Client: The target is a surface antigen domain-containing protein from Hoeflea olei.

Target sequence: MSALTIDDSTTGAITPLSADSEIQSDSTVIRDLVGALGQAGMAEPQPWSNTLTGSAGVIGGVTAVADGARACRQFRTTRHSYDGVGMFEGRVCQRPDGGWDLLNFDRIGA

Starting nanobody, numbered sequentially along the chain: QVQLVESGGGLVQPGRSLRLSCAASGYIGRFLLMAWYRQAPGKQRELVASILSDGRTAYADSVKGRFTISRDNGKNTVYLQMNSLKPEDTAVYYCNVEVDGYWGQGTQVTVSS

In silico complex, binder last:
Amino acid sequence: MSALTIDDSTTGAITPLSADSEIQSDSTVIRDLVGALGQAGMAEPQPWSNTLTGSAGVIGGVTAVADGARACRQFRTTRHSYDGVGMFEGRVCQRPDGGWDLLNFDRIGA
Amino acid sequence: QVQLVESGGGLVQPGRSLRLSCAASGYIGRFLLMAWYRQAPGKQRELVASILSDGRTAYADSVKGRFTISRDNGKNTVYLQMNSLKPEDTAVYYCNVEVDGYWGQGTQVTVSS
Repeated sequence: MSALTIDDSTTGAITPLSADSEIQSDSTVIRDLVGALGQAGMAEPQPWSNTLTGSAGVIGGVTAVADGARACRQFRTTRHSYDGVGMFEGRVCQRPDGGWDLLNFDRIGA
Repeated sequence: QVQLVESGGGLVQPGRSLRLSCAASGYIGRFLLMAWYRQAPGKQRELVASILSDGRTAYADSVKGRFTISRDNGKNTVYLQMNSLKPEDTAVYYCNVEVDGYWGQGTQVTVSS
């Protein structure tokens, strides 16, 4: 057991992304895409890709939902990654400054 | 209205092959995504393989190297070539297009001695 670690993280950008970090990176691409959709785009499947991770997928089922006073959008997406294929669901909600928060991004069984 | 019809299921011995097909009707154009799922008794439905309109494919770990997904965009048809079948592949197989939930009725695959 090593209880003490010298902090050497100033060069950590060289370290390859972990699988969880890749999912988080992909979720950011997806959040921004879902938030930027117009009404016509919400009705259509939307392809996405992330050059940082090599992942891609198709977003669908985007619907407007209310979460208190916030304007939110629920969505589902496939995710094709180097380690396999999965289905995810999530919700994005608009902030007062006009940006979007991703409230969840959860793998589902299908 | 989009309709999906699966075919090609059956009863086979372990180690044999089957080829599933799913034809979509009632849609003009190309789907961005076509996929196969399966559901064994008492289990949740799982995504087995998917293929994007640009040809990229992805597979569940349990079928990599044995199953191959392909599509014929001219016919709006997706296929699943299943080789080296095992008893654990026994399930109802469903095709699905797009994330919005168009599903076929399913076709049974049973792998047993």

Consultant: All structures and binding effects here are computed predictions, untested by experiment.

Client: In the first trial, is A58K an improvement or a regression over the starting design?

Consultant: A large predicted regression. The binder's A58, in CDR2, rests against the target's H80 and V85. With lysine there, no reliable binding pose emerges, which suggests that a long, charged side chain does not fit.

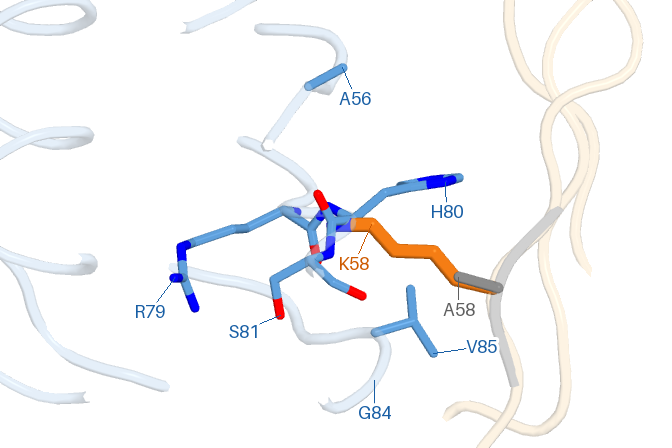
A58K laid onto the earlier pose near target H80 and V85, with the old side chain gray, the new one orange and target residues blue. Here and below, any dashes link polar atoms that lie close in one sampled model; only those that persist from model to model count as bonds in the text.

Client: Does A58G help or hurt?

Consultant: It helps greatly in the predictions, and this variant becomes the reference, the design to beat. Glycine only grazes the target's H80 and V85, but the binder's R56 gains a hydrogen bond to the backbone of target G54. Removing the methyl group may let CDR2 settle closer.

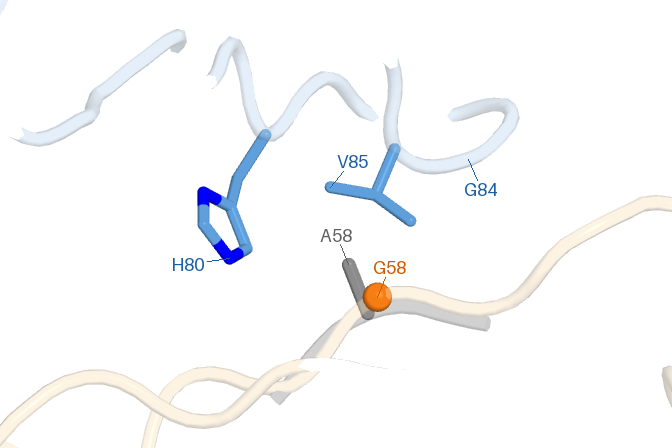
A58G beside target H80, G84 and V85.

Client: Does L32G do anything to binding?

Consultant: Yes, it is predicted to weaken it sharply. The binder's L32, in CDR1, covers a nonpolar patch formed by the target's P45, P47 and V58. Glycine has no side chain to put there, and the model finds no convincing pose.

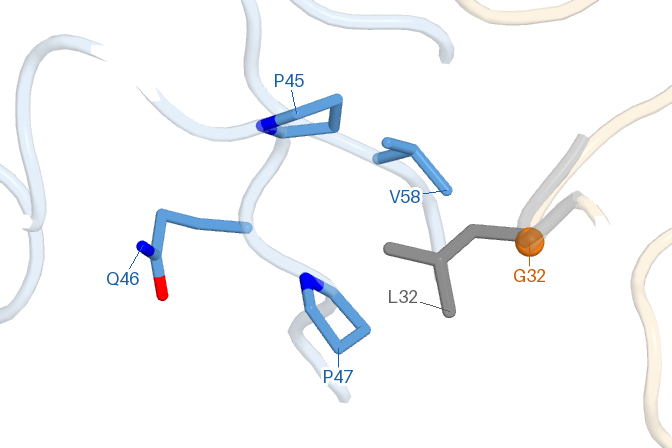
L32G near target P45, P47 and V58.

Client: Does S50Y undermine what the reference does well?

Consultant: Yes, predicted binding is worse. The binder's S50, in CDR2, hydrogen-bonds to target H80. Tyrosine also makes such a bond and lies against the target's T78, H80, V85 and M87, but the nanobody docks differently. The ring probably forces a less favorable fit despite its added contacts.

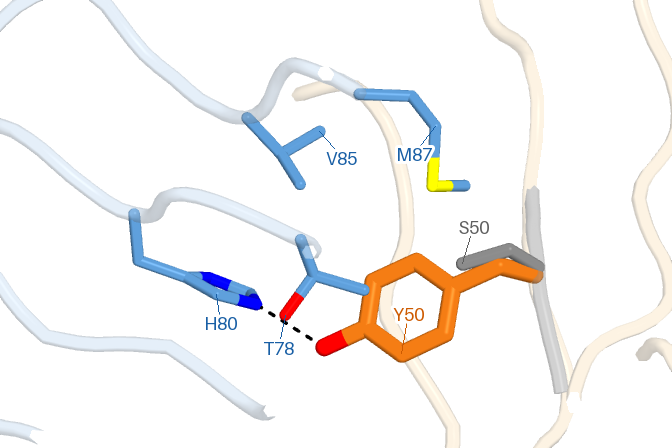
S50Y with target T78, H80, V85 and M87, the old binder laid onto the new pose.

Client: What's the likely effect of R56T?

Consultant: Likely a loss in binding. The binder's R56, in CDR2, leans on target H80 and hydrogen-bonds to the backbone of target G54. Threonine loses that bond and only brushes H80, so arginine's reach seems to matter.

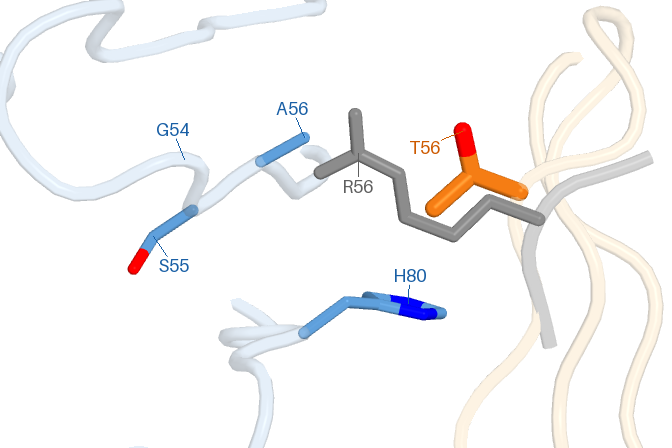
R56T near target G54 and H80.

Client: Would G101D bind better or worse than the reference?

Consultant: Better, by prediction, so it becomes the new reference. The binder's G101, in CDR3, has no lasting target contact, whereas aspartate forms a salt bridge with target R76. It takes that role from the binder's D100, which also loses contact with target G61. Meanwhile, the binder's framework gains contacts: Y37 and R45 meet target A110, and L47 makes a backbone-to-backbone hydrogen bond with target G109. The benefit may come from this wider adjustment, since the salt bridge merely changes hands.

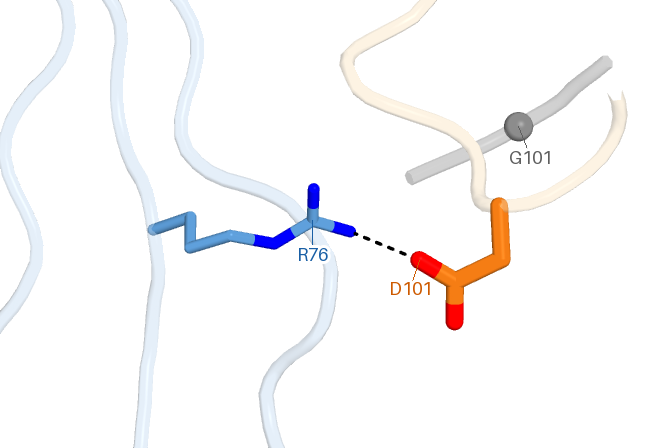
G101D with target R76, the old binder laid onto the new pose.

Client: Is E98D an improvement or a regression?

Consultant: A predicted improvement, and the reference now carries A58G+E98D+G101D. Both acids sit against target P45 from this CDR3 position, so the contacts do not explain the gain. Aspartate keeps the charge on a shorter side chain, which may fit more comfortably.

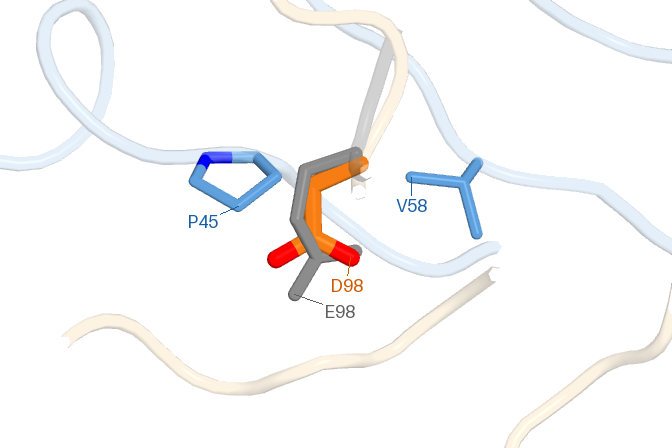
E98D near target P45 and V58.

Client: Does L32T help or hurt?

Consultant: It hurts badly in the model. Threonine still touches target V58 but gives up leucine's contacts with target P45 and P47. The binder's R45 also loses target A110, and its V99 loses target G60. A shorter, more polar side chain seems unable to cover the patch, with effects beyond CDR1.

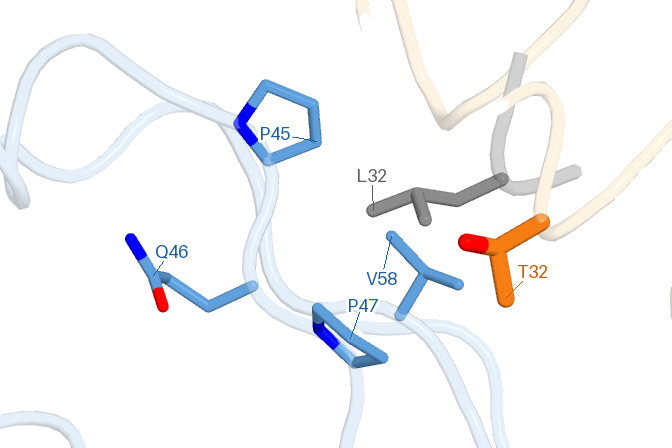
L32T near target P45, P47 and V58.

Client: Does D98I change binding at all?

Consultant: Yes, it is expected to weaken it severely. The binder's D98 sits against target P45, and although isoleucine might seem a natural partner for proline, it yields no dependable pose. Its branched shape or the loss of the acid could be responsible, perhaps by altering the CDR3 loop.

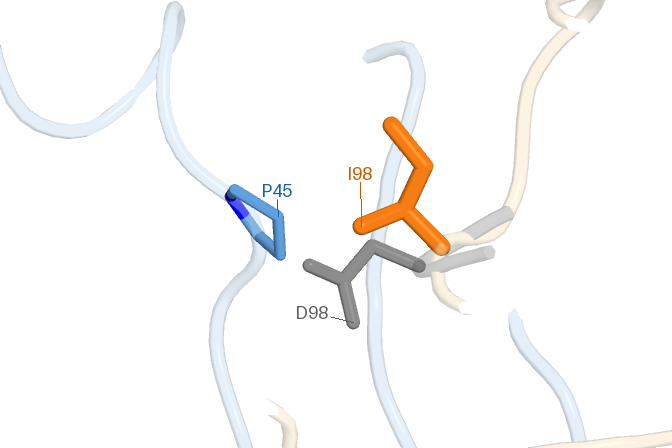
D98I beside target P45.

Client: Does G29S undermine the reference?

Consultant: No, it keeps pace in the predictions, and the reference stays. The binder's G29, in CDR1, makes no consistent contact, while serine hydrogen-bonds to target E44. Such a bond may gain little if it only replaces bonds to water.

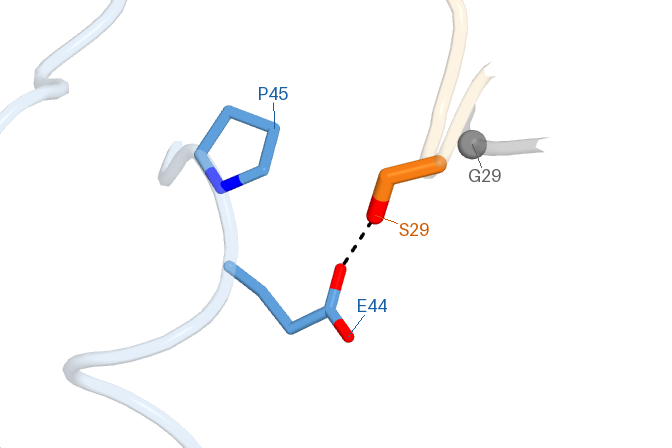
G29S near target E44 and P45.

Client: What should I expect from R30K?

Consultant: Likely no real change, so it is not adopted. The binder's R30, in CDR1, only skims the target's E44, P45 and P47, and lysine has no stable contact. The backbone hydrogen bond from binder V99 to target R76 also drops out, without evident cost. Position 30 appears peripheral.

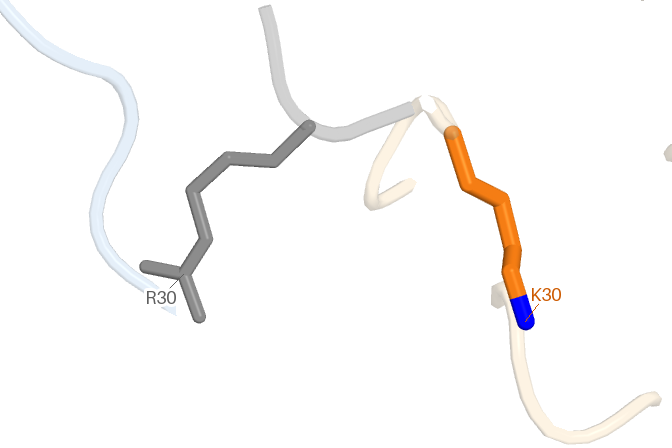
R30K, the old binder laid onto the new pose, with no target residue close enough to draw.

Client: Would G58R bind better or worse?

Consultant: Far worse, according to the model. The binder's G58 lies lightly against the target's H80 and V85, and arginine leaves no credible pose. This echoes the lysine result. Positive charge may contribute, but glycine's advantage over even alanine points to a shortage of room.

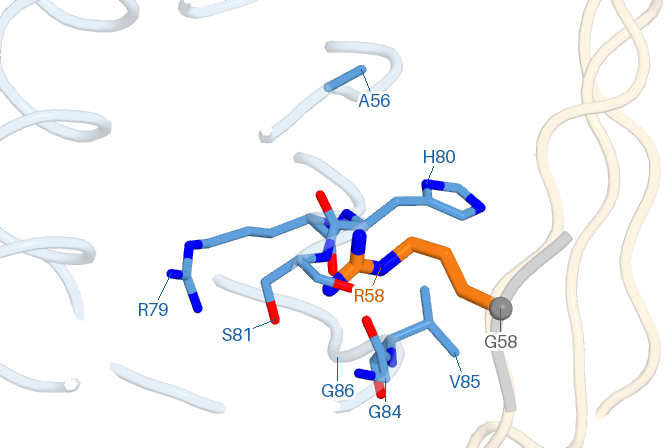
G58R laid onto the earlier pose near target H80, G84 and V85.

Client: Is L32N an improvement or a regression?

Consultant: A large predicted regression. Asparagine keeps contact with the target's P47 and V58 but loses P45. It is close to leucine in shape, yet presents a polar amide to a nonpolar surface. Taken with glycine and threonine, this suggests that the position needs both size and hydrophobicity.

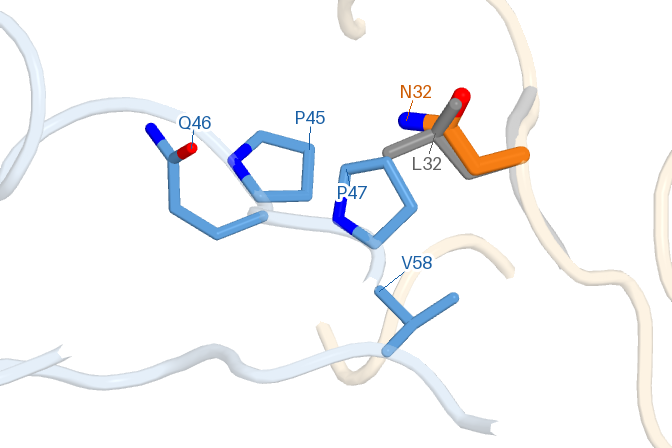
L32N near target P45, P47 and V58.

Client: Does D101N help or hurt?

Consultant: Neither; predicted binding is about the same, and the reference keeps aspartate. Asparagine replaces the salt bridge to target R76 with a hydrogen bond. A polar partner for that arginine apparently suffices, even without a negative charge.

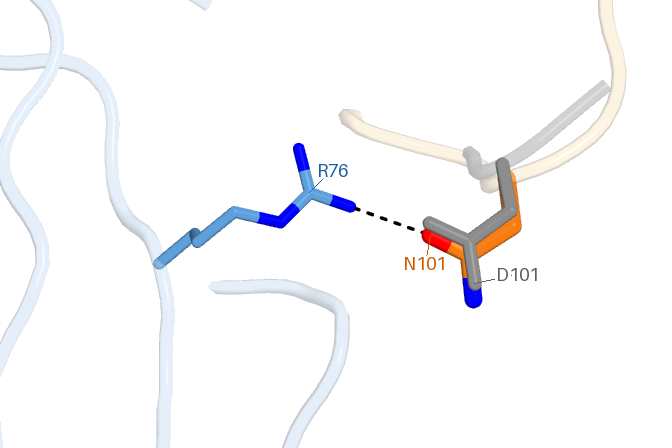
D101N with target R76.

Client: Does L52K do anything to binding?

Consultant: Yes, it weakens predicted binding greatly. The binder's L52, in CDR2, rests on target H80, and with lysine the complex has no trustworthy pose. Trading a nonpolar contact for a charge that is costly to bury is a plausible cause.

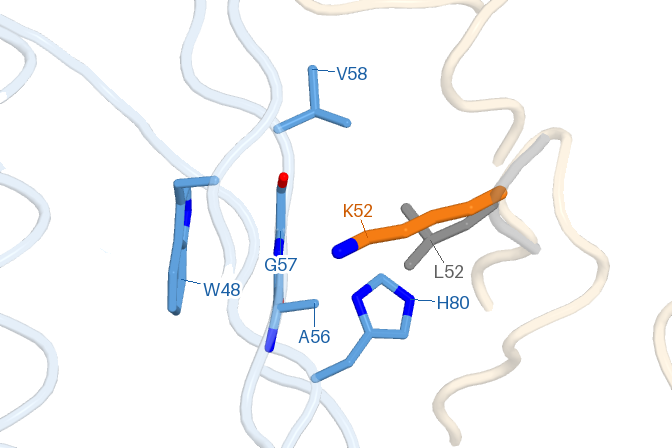
L52K laid onto the earlier pose near target A56, V58 and H80.

Client: Does V99Y undermine what the reference does well?

Consultant: Yes, predicted binding falls sharply. The binder's V99, in CDR3, nestles among the target's V58, G60, R76 and M87, and its backbone hydrogen-bonds to R76. Tyrosine keeps V58, G60 and M87, adds target I59 and T77, and hydrogen-bonds to the backbone of target V58 and T78. However, it loses both interactions with R76, and the salt bridge from binder D101 goes too. The bulky ring probably pushes CDR3 out of place.

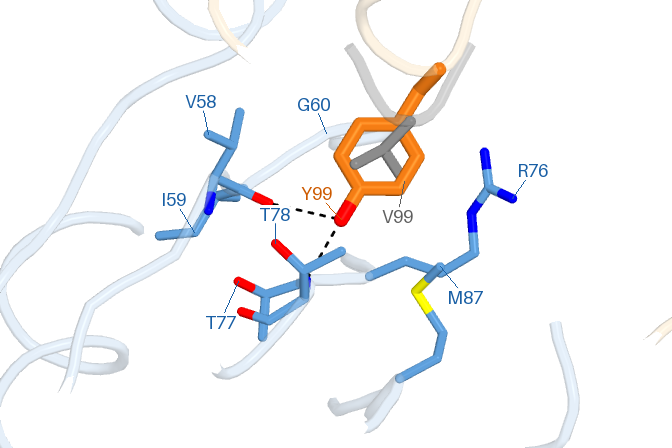
V99Y among target V58, G60, R76, T78 and M87.

Client: Which design comes out best overall?

Consultant: The one with A58G+E98D+G101D. It is predicted to bind far better than the starting nanobody, and its interface is modeled with confidence.

Its sequence: QVQLVESGGGLVQPGRSLRLSCAASGYIGRFLLMAWYRQAPGKQRELVASILSDGRTGYADSVKGRFTISRDNGKNTVYLQMNSLKPEDTAVYYCNVDVDDYWGQGTQVTVSS

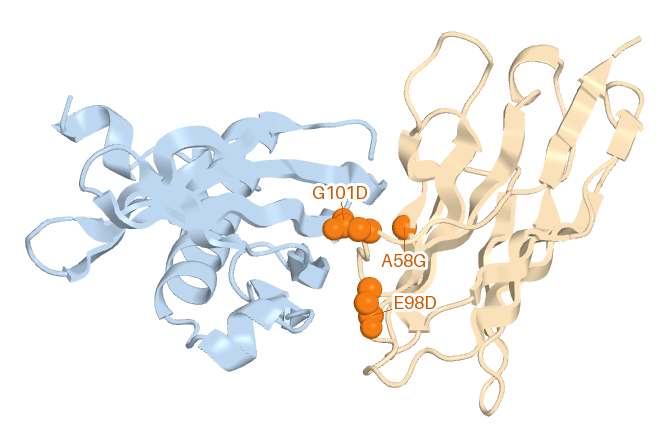
The whole final complex, with the target pale blue, the binder pale orange and the side chains changed by A58G+E98D+G101D as orange spheres.

Client: What does this target want from a binder?

Consultant: The predictions favor nonpolar side chains of moderate size over its strands and the neighboring loop. The binder's L32 covers target P45, P47 and V58, and its V99 fits among target V58, G60, R76 and M87. Around target H80, they favor a leucine at binder position 52, a small hydrogen-bonding serine at 50, a far-reaching arginine at 56 and glycine at 58.

In CDR3, the short acid aspartate does best at binder position 98, while either aspartate or asparagine at 101 can pair with target R76. Binder positions 29 and 30 tolerate the modest changes tried.

Other binder residues complete the modeled interface, though no trial varies them. L33 meets target V58 and T78, while Y37, R45 and L47 cover target V85 to M87, G109 and A110. Y59 and K64 hydrogen-bond to the backbone of target V85 and D83, respectively.

The predictions argue against shrinking the binder's L32 or making it polar, shortening its R56, and placing long positive side chains at 52 or 58, isoleucine at 98, or tyrosine at 50 or 99. Added contacts do not appear to pay when they disturb the existing fit.